Side-chain replacements in a minibinder for General stress protein 39

The target was bacterial General stress protein 39, possibly a single domain of it: MSLSALNEFNLDFFSLKGKNAIVTGGNSGLGQAFAVALAKAGANLFIPSFIMDKGETRELIEQQGVQVEFLQIDITEKGAPAKVIAQCVERFGSVDIFS

The starting binder was: SEKQLEIMKKVVEEMETQIKAQKIIFQILRKIMEERIEELEKDGSEESREEYKELKKMYKKFKKESKEMIEQLEKFLENLKEELEEEEQQQ

Structure prediction before any mutation:
């Protein structure tokens, strides 16, 4: 196995291209850092947050060439988990990563 | 509805593992910041004093945000488990 082939395998292993991630509170602070990191790895982002994005997080994520969708919601309320999961599935087709 | 329920079950299993991992990661990061703050305090140089101030602000914000994030994830998981139980009991 050549070094080139091994590197290609490792890149595919770490790539999240084609995966869809839910990142709670991802439009600021630690959540934003997680969201940007996942976007750099190739994941599409679904971001439920109590405070709606003012444009900064969308720009940071879209610069990575992936898609992002936001939902203004209090994730600690009853019914929120089912709604968040359902809307991510409706928008992106699956939920692969949760952070 | 049946597809939705299966996804919810998968998310429950993944979240339990991810919350544990995030707590460990946050504990490690907390300790790294605490050790660096102590080093800067002992050094006492002018450059160290400015880095000390900035790191203490970051540490305080990190402690608050990491605690809030874990609490919100645990509440989300708790609610998700209750929704699964309610749906299964209607069977």
């Amino acid at each position: 196995m050549s070094l080139s082939a091994l590197n290609e395998f490792n890149l595919d292993f770490f790539s999240l291209k084609g995966k869809n991630a839910i990142v709670t509170g991802g439009n600021s602070g630690l959540g934003q850092a997680f969201a940007v990191a996942l976007a750099k790895a190739g994941a599409n982002l679904f971001i439920p947050s109590f405070i709606m994005d003012k444009g900064e997080t969308r720009e940071l994520i879209e610069q990575q060439g992936v898609q992002v969708e936001f939902l203004q919601i209090d994730i600690t309320e009853k019914g929120a988990p089912a709604k968040v999961i359902a809307q991510c599935v409706e928008r992106f087709g699956s939920v692969d990563i949760f952070s | 509805s049946e597809k939705q329920l299966e996804i919810m079950k998968k998310v429950v299993e993944e979240m339990e593992t991810q919350i544990k991992a995030q707590k460990i990661i946050f504990q490690i990061l907390r300790k790294i910041m605490e050790e660096r703050i102590e080093e800067l305090e002992k050094d006492g140089s002018e450059e160290s004093r400015e880095e000390y101030k900035e790191l203490k602000k970051m540490y305080k914000k990190f402690k608050k945000e990491s605690k809030e994030m874990i609490e919100q994830l645990e509440k989300f998981l708790e609610n998700l488990k209750e929704e699964l139980e309610e749906e299964e009991q209607q069977q």

All structures and binding effects described here were computed predictions, not measurements.

Round 1 made the replacement N79->K in the binder's second helix. In simulations of the complex, the variant bound less favorably than the starting design. N79 had hydrogen-bonded to the target backbone at T76 and E77 and rested against K78 and P81. With lysine, the binder could not be placed reliably, suggesting that this target loop suited a short amide better than a long, charged chain. The starting design remained the current lead.

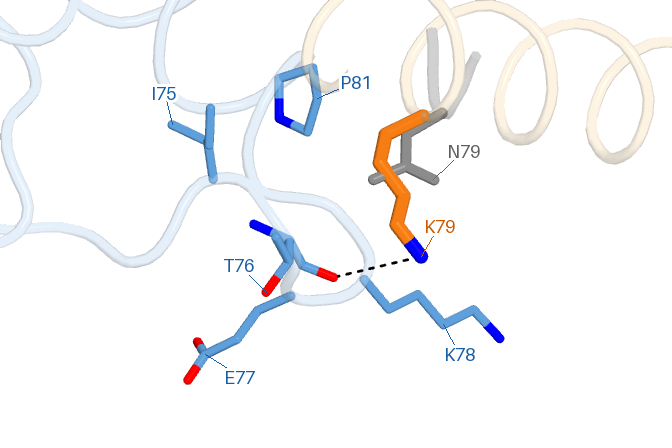
N79->K beside target I75, T76, E77, K78 and P81, with the old side chain gray, the new one orange and target residues blue. Only one of the repeated predictions is pictured each time, with dashes for its possible hydrogen bonds; the text goes by what most predictions agree on, which may be fewer bonds.

Round 2 combined K3->Y and I7->Q in the first helix. Scored against the current lead, the variant's predicted binding was better. K3 had made no lasting contact, whereas Y3 lay against target V89 and hydrogen-bonded to the backbone of G93. Position 7 exchanged nonpolar contacts with target I85 and V95 for contacts with V89 and S94 and a hydrogen bond to the V95 backbone. Nearby, binder M8 reached target I85, while binder K10 bonded to the V95 backbone and formed a salt bridge with D96. Polar pairing with this target loop probably helped, although neither replacement could be credited alone. Both were carried forward.

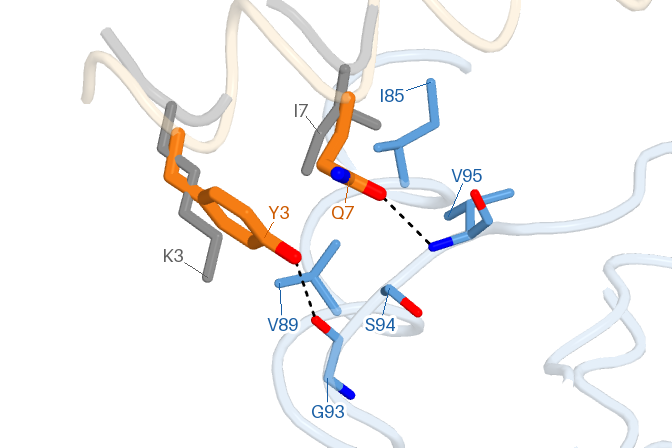
K3->Y and I7->Q with target I85, V89, G93, S94 and V95.

Round 3 introduced Q7->R, L80->W and E86->W, which together appeared to impair predicted binding severely. In the current lead, Q7 had bonded to the target's V95 backbone, L80 had covered target P81 and I85, and E86 had formed a salt bridge with target K78. The variant had no dependable position on the target. Three larger side chains may have been hard to accommodate, but their effects could not be separated. None was kept.

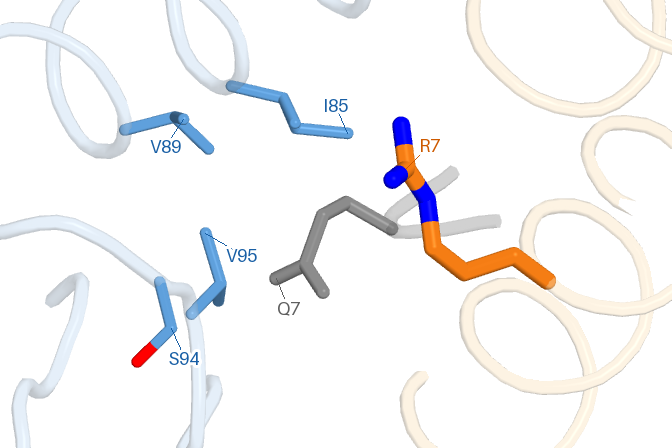
Q7->R near target I85, V89, S94 and V95, with the variant laid onto the earlier design's pose.

Round 4 paired E14->Y with L80->I. Modelled binding under these replacements was greatly impaired. E14 had lain along target I97 and F98 and hydrogen-bonded to the F98 backbone, but Y14 met only D96. In the second helix, I80 retained target P81 and lost I85, perhaps because isoleucine branches closer to the backbone than leucine does. Either loss could have mattered, and the pair was discarded.

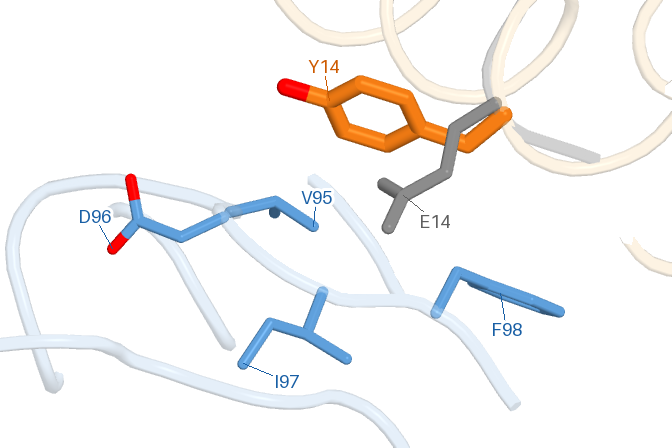
E14->Y with target V95, D96, I97 and F98.

Round 5 tried L73->H in the second helix, and predicted binding went up. L73 had only grazed target T24, F98 and S99. H73 settled against T24 and F98 and made a hydrogen bond to T24. Histidine offers both a flat ring and polar nitrogens, a plausible match for a site with a threonine beside an aromatic residue. This variant became the current lead.

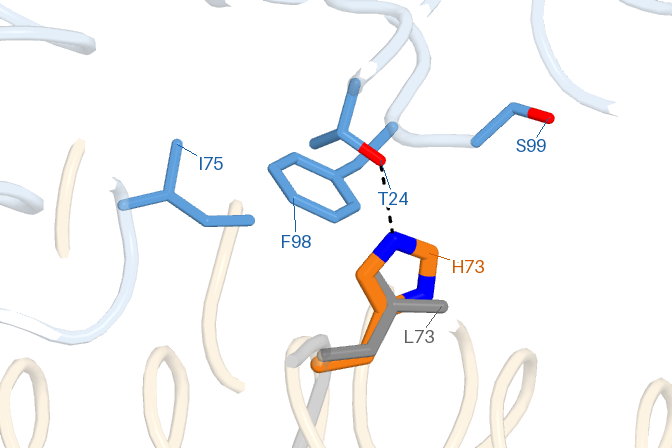
L73->H with target T24, I75, F98 and S99.

Round 6 tested M15->V in the first helix, which made for a better binder in the prediction. Both side chains touched target F98, so the contact changes lay elsewhere. Binder Q18 gained target F98 and S99, binder Q72 gained target I75, and binder F76 lost target V84. The shorter valine may have let its neighbors approach the target strand while preserving a nonpolar contact. V15 was carried forward.

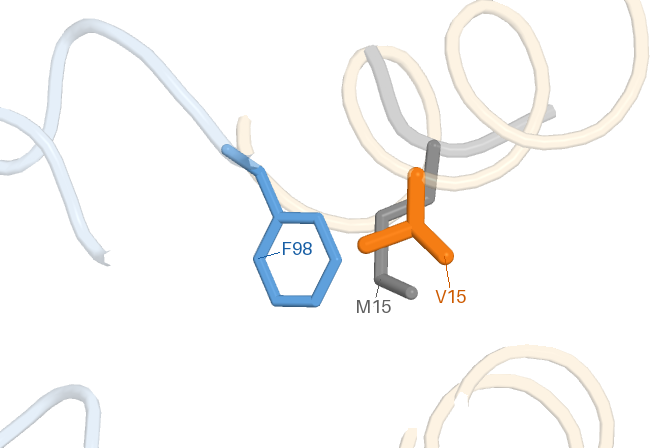
M15->V beside target F98.

Round 7 made the replacement L80->H. In simulations, this variant bound far less favorably than the current lead. H80 touched target P81 and I85 just as leucine had. Around target A82, binder E83 gained a contact and binder Q4 lost its hydrogen bond to the backbone. These small shifts hardly explained so large a decline. A likelier cause was the cost of burying a polar ring against proline and isoleucine side chains, which offer it no hydrogen-bonding partner. L80 stayed.

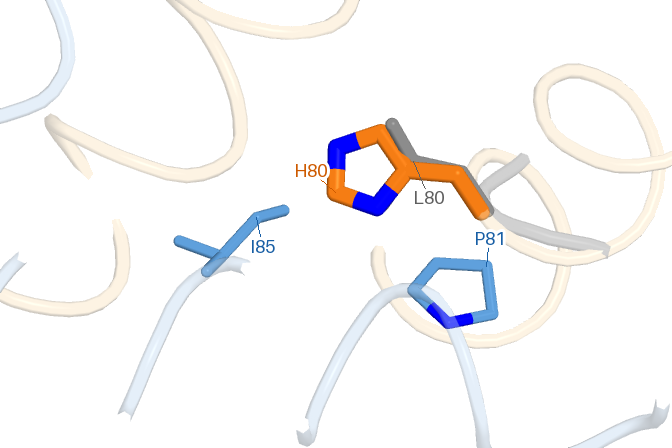
L80->H with target P81 and I85.

Round 8 examined F76->R in the second helix. Compared with the current lead, its computed binding was judged much worse. F76 had sat among target I75, P81 and F98, and with arginine no trustworthy arrangement of the complex emerged. This hydrophobic cluster probably could not compensate a charged group for losing its surrounding water. The phenylalanine was retained.

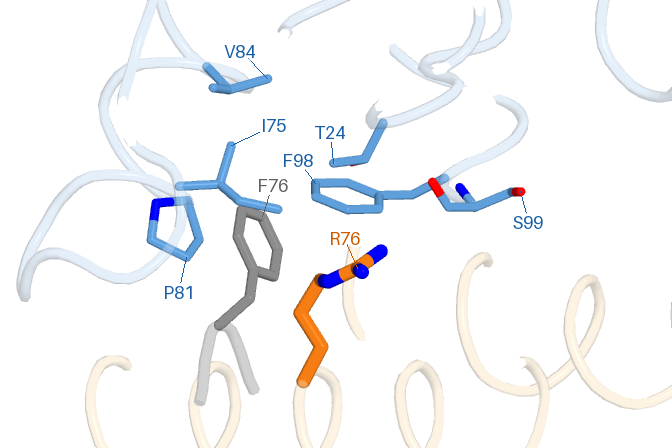
F76->R among target T24, I75, P81, V84, F98 and S99.

Round 9 combined V15->I, F76->W and E83->L, which appeared to weaken predicted binding sharply. I15 still met target F98. W76 kept the phenylalanine's partners, added target T24 and V84, and bonded to the I75 backbone. However, E83 had hydrogen-bonded to the target backbone at G79 and A82, whereas L83 merely brushed K78 and A82. Among other shifts, binder E86 gained a salt bridge to target K78 and binder Q4 lost its bond to A82. A carboxylate suits the exposed backbone amides at the start of a helix, so losing E83 was a plausible cause, though not an isolated one. All three were dropped.

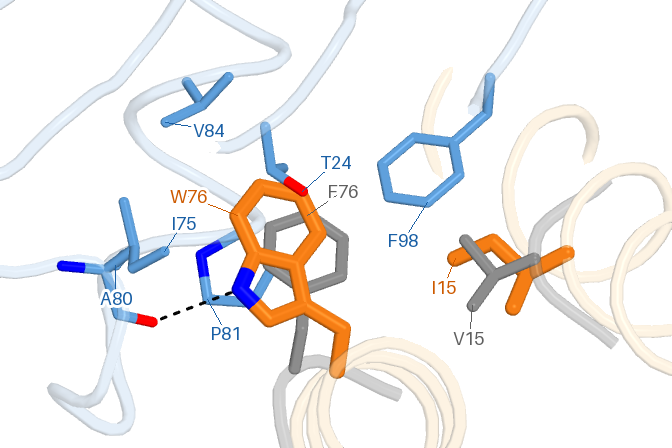
F76->W and V15->I with target T24, I75, A80, P81, V84 and F98.

Round 10 tried Q4->L near the start of the first helix. Predicted binding was essentially preserved. Q4 had bonded to the backbone of target A82 and touched A86, while L4 lay against I85 and A86 on the same target helix. Added nonpolar contact seemed to offset the missing hydrogen bond. The current lead was unchanged.

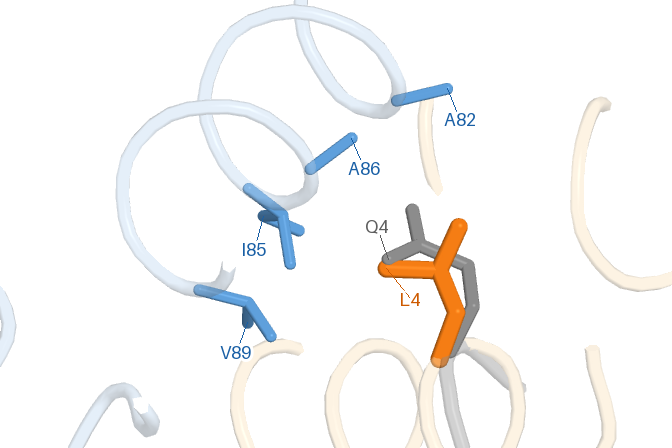
Q4->L with target A82, I85, A86 and V89.

Round 11 tested Q18->D, and the prediction for binding was about flat. Like glutamine, the shorter, charged aspartate rested against target F98 and S99, and binder F76 regained target V84. This first-helix position apparently tolerated either polar side chain. Q18 was kept.

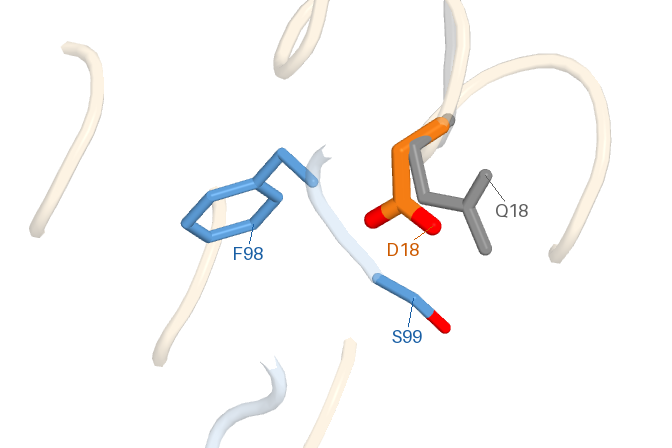
Q18->D beside target F98 and S99.

Round 12 introduced K61->Q in the second helix, which made for a binder of much the same predicted strength. K61 had only skimmed target G29, and Q61 found no consistent partner. The lysine and its charge probably contributed little at this edge of the interface. The replacement was not adopted.

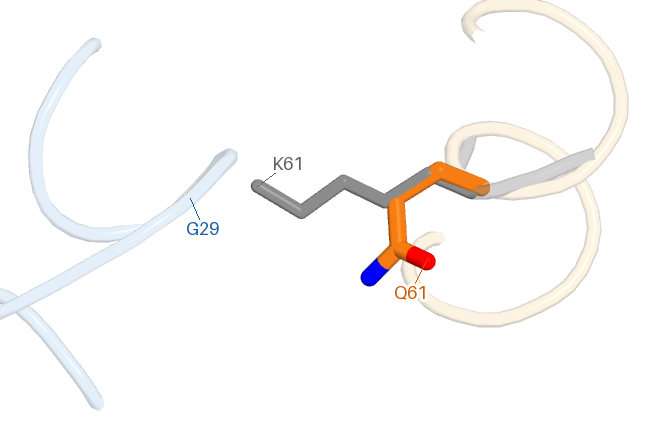
K61->Q near target G29.

Round 13 made the replacement K75->L. In simulations, the variant bound about as favorably as the current lead. Both residues leaned on target T76, suggesting that the lysine's hydrocarbon stem supplied the contact and that leucine could do the same job. K75 remained.

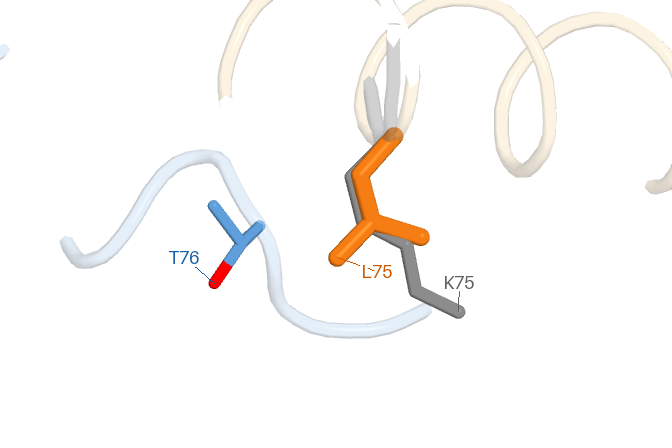
K75->L beside target T76.

Round 14 examined Q7->T. Scored against the current lead, its predicted binding was worse. Q7 had reached target V89 and S94 and bonded to the V95 backbone. T7 touched I85 and V95, as the original isoleucine had, without that bond. Binder Q4 also lost target A82 and A86, and binder M8 lost target I85. Although polar, threonine was probably too short to reach the loop backbone, so Q7 stayed.

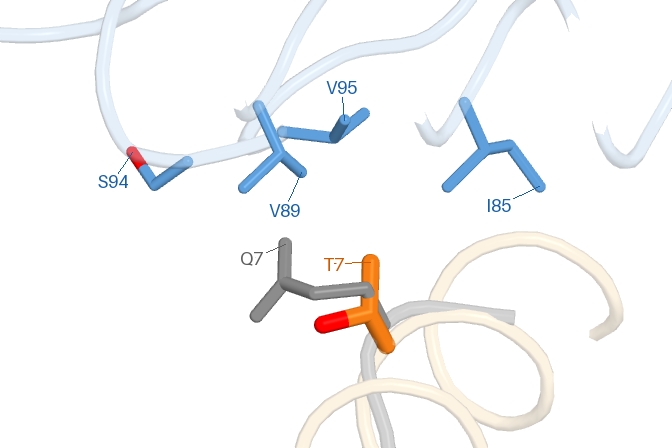
Q7->T with target I85, V89, S94 and V95.

Round 15 paired E14->F with Q72->F, and the combination appeared to impair modelled binding greatly. By this stage E14 made only glancing contact with target D96, I97 and F98. F14 settled against D96, while F72 kept the glutamine's partners, target I75 and T76. Binder K10 lost its salt bridge to D96, and binder Q18 and F26 lost target F98 and F34, respectively. As in round 4, an aromatic ring at position 14 ended up beside an aspartate, possibly a poor fit, but each time a second replacement clouded the cause. Neither change was kept.

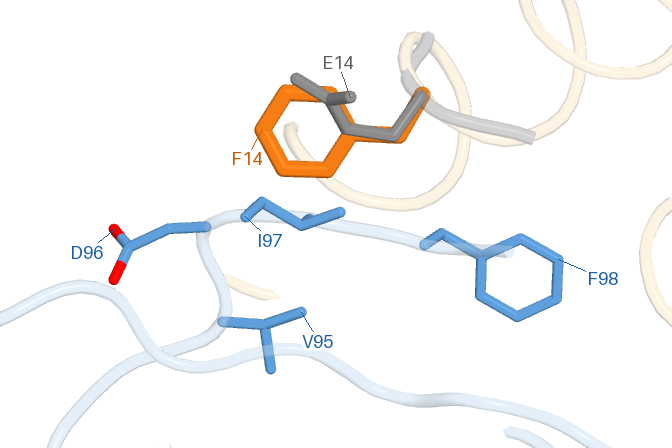
E14->F with target V95, D96, I97 and F98.

Round 16 combined Q4->L, E14->L and K61->Q. Predicted binding under these replacements was improved. L14 turned the glutamate's marginal contacts into steady packing along target V95, D96 and I97, and binder K10 kept its salt bridge. L4 again traded the bond to target A82 for contact with I85, Q61 had no regular partner, and binder F76 regained target V84. Because Q4->L and K61->Q had each been neutral alone, E14->L was the likeliest source of the gain, although a joint effect remained possible. Leucine may have matched the target's valine and isoleucine without the bulk of a ring. All three were carried forward.

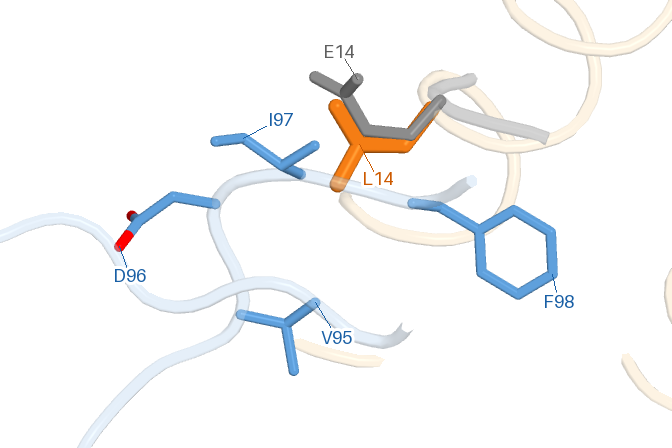
E14->L with target V95, D96, I97 and F98.

Round 17 tried M69->F in the second helix, and computed binding went down. M69 had nestled against target L30 and F34, whereas F69 held no stable contact. Binder L14 also shifted from target V95 and D96 toward F98, which binder Q18 no longer touched. Flexible methionine probably followed a surface that the rigid ring could not, even though both are hydrophobic. M69 was retained.

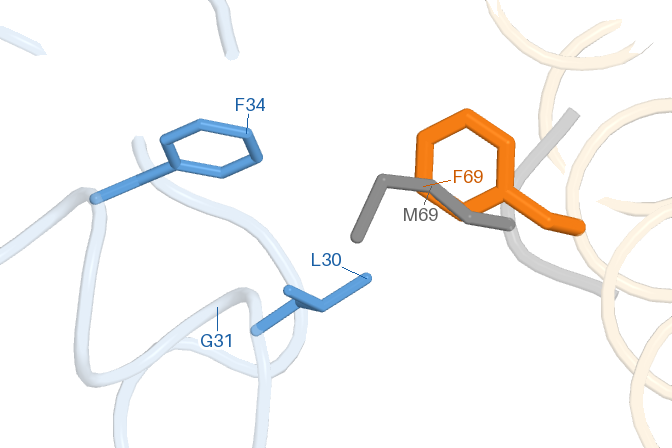
M69->F near target L30, G31 and F34.

The best design overall came from round 16. It carried K3->Y, Q4->L, I7->Q, E14->L, M15->V, K61->Q and L73->H, and was predicted to bind far better than the starting design, with a confidently modelled interface.

Its sequence was: SEYLLEQMKKVVELVETQIKAQKIIFQILRKIMEERIEELEKDGSEESREEYKELKKMYKQFKKESKEMIEQHEKFLENLKEELEEEEQQQ

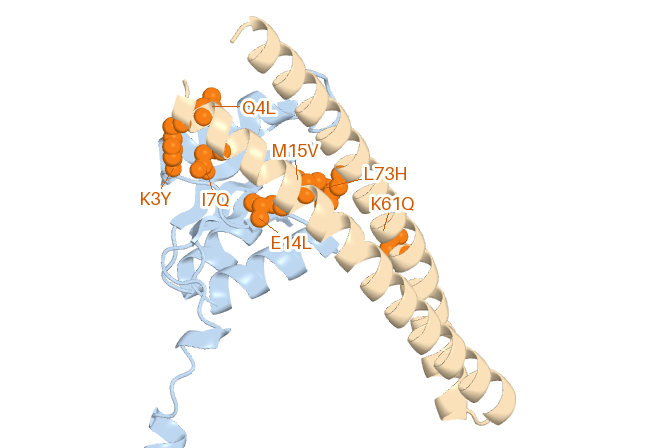
The whole final complex, with the target pale blue, the binder pale orange and side chains that differ from the start as orange spheres.

For this target, the predictions favored a nonpolar center made of well-fitted side chains. Binder F76 and L80 covered the target surface formed by I75, P81, V84, I85 and F98. Binder M8, V11, L14 and V15 extended that cover from target I85 across V95 to F98, while binder F26 and M69 met target L30 and F34.

Around this center, the predictions favored polar groups able to reach the target's backbone: binder Y3 to G93, Q7 and K10 to V95, N79 to T76 and E77, and E83 to G79 and A82. Binder H73 paired with target T24, and K10 also with D96. Binder positions 4, 18, 61 and 75 tolerated the alternatives tried.

The predictions argued against arginine at binder position 76 and histidine at 80, both facing nonpolar target surface, and against lysine at 79, threonine at 7 and phenylalanine at 69. Aromatic rings at 14 and loss of the carboxylate at 83 also looked unfavorable, with less certainty because they were tested only alongside other replacements.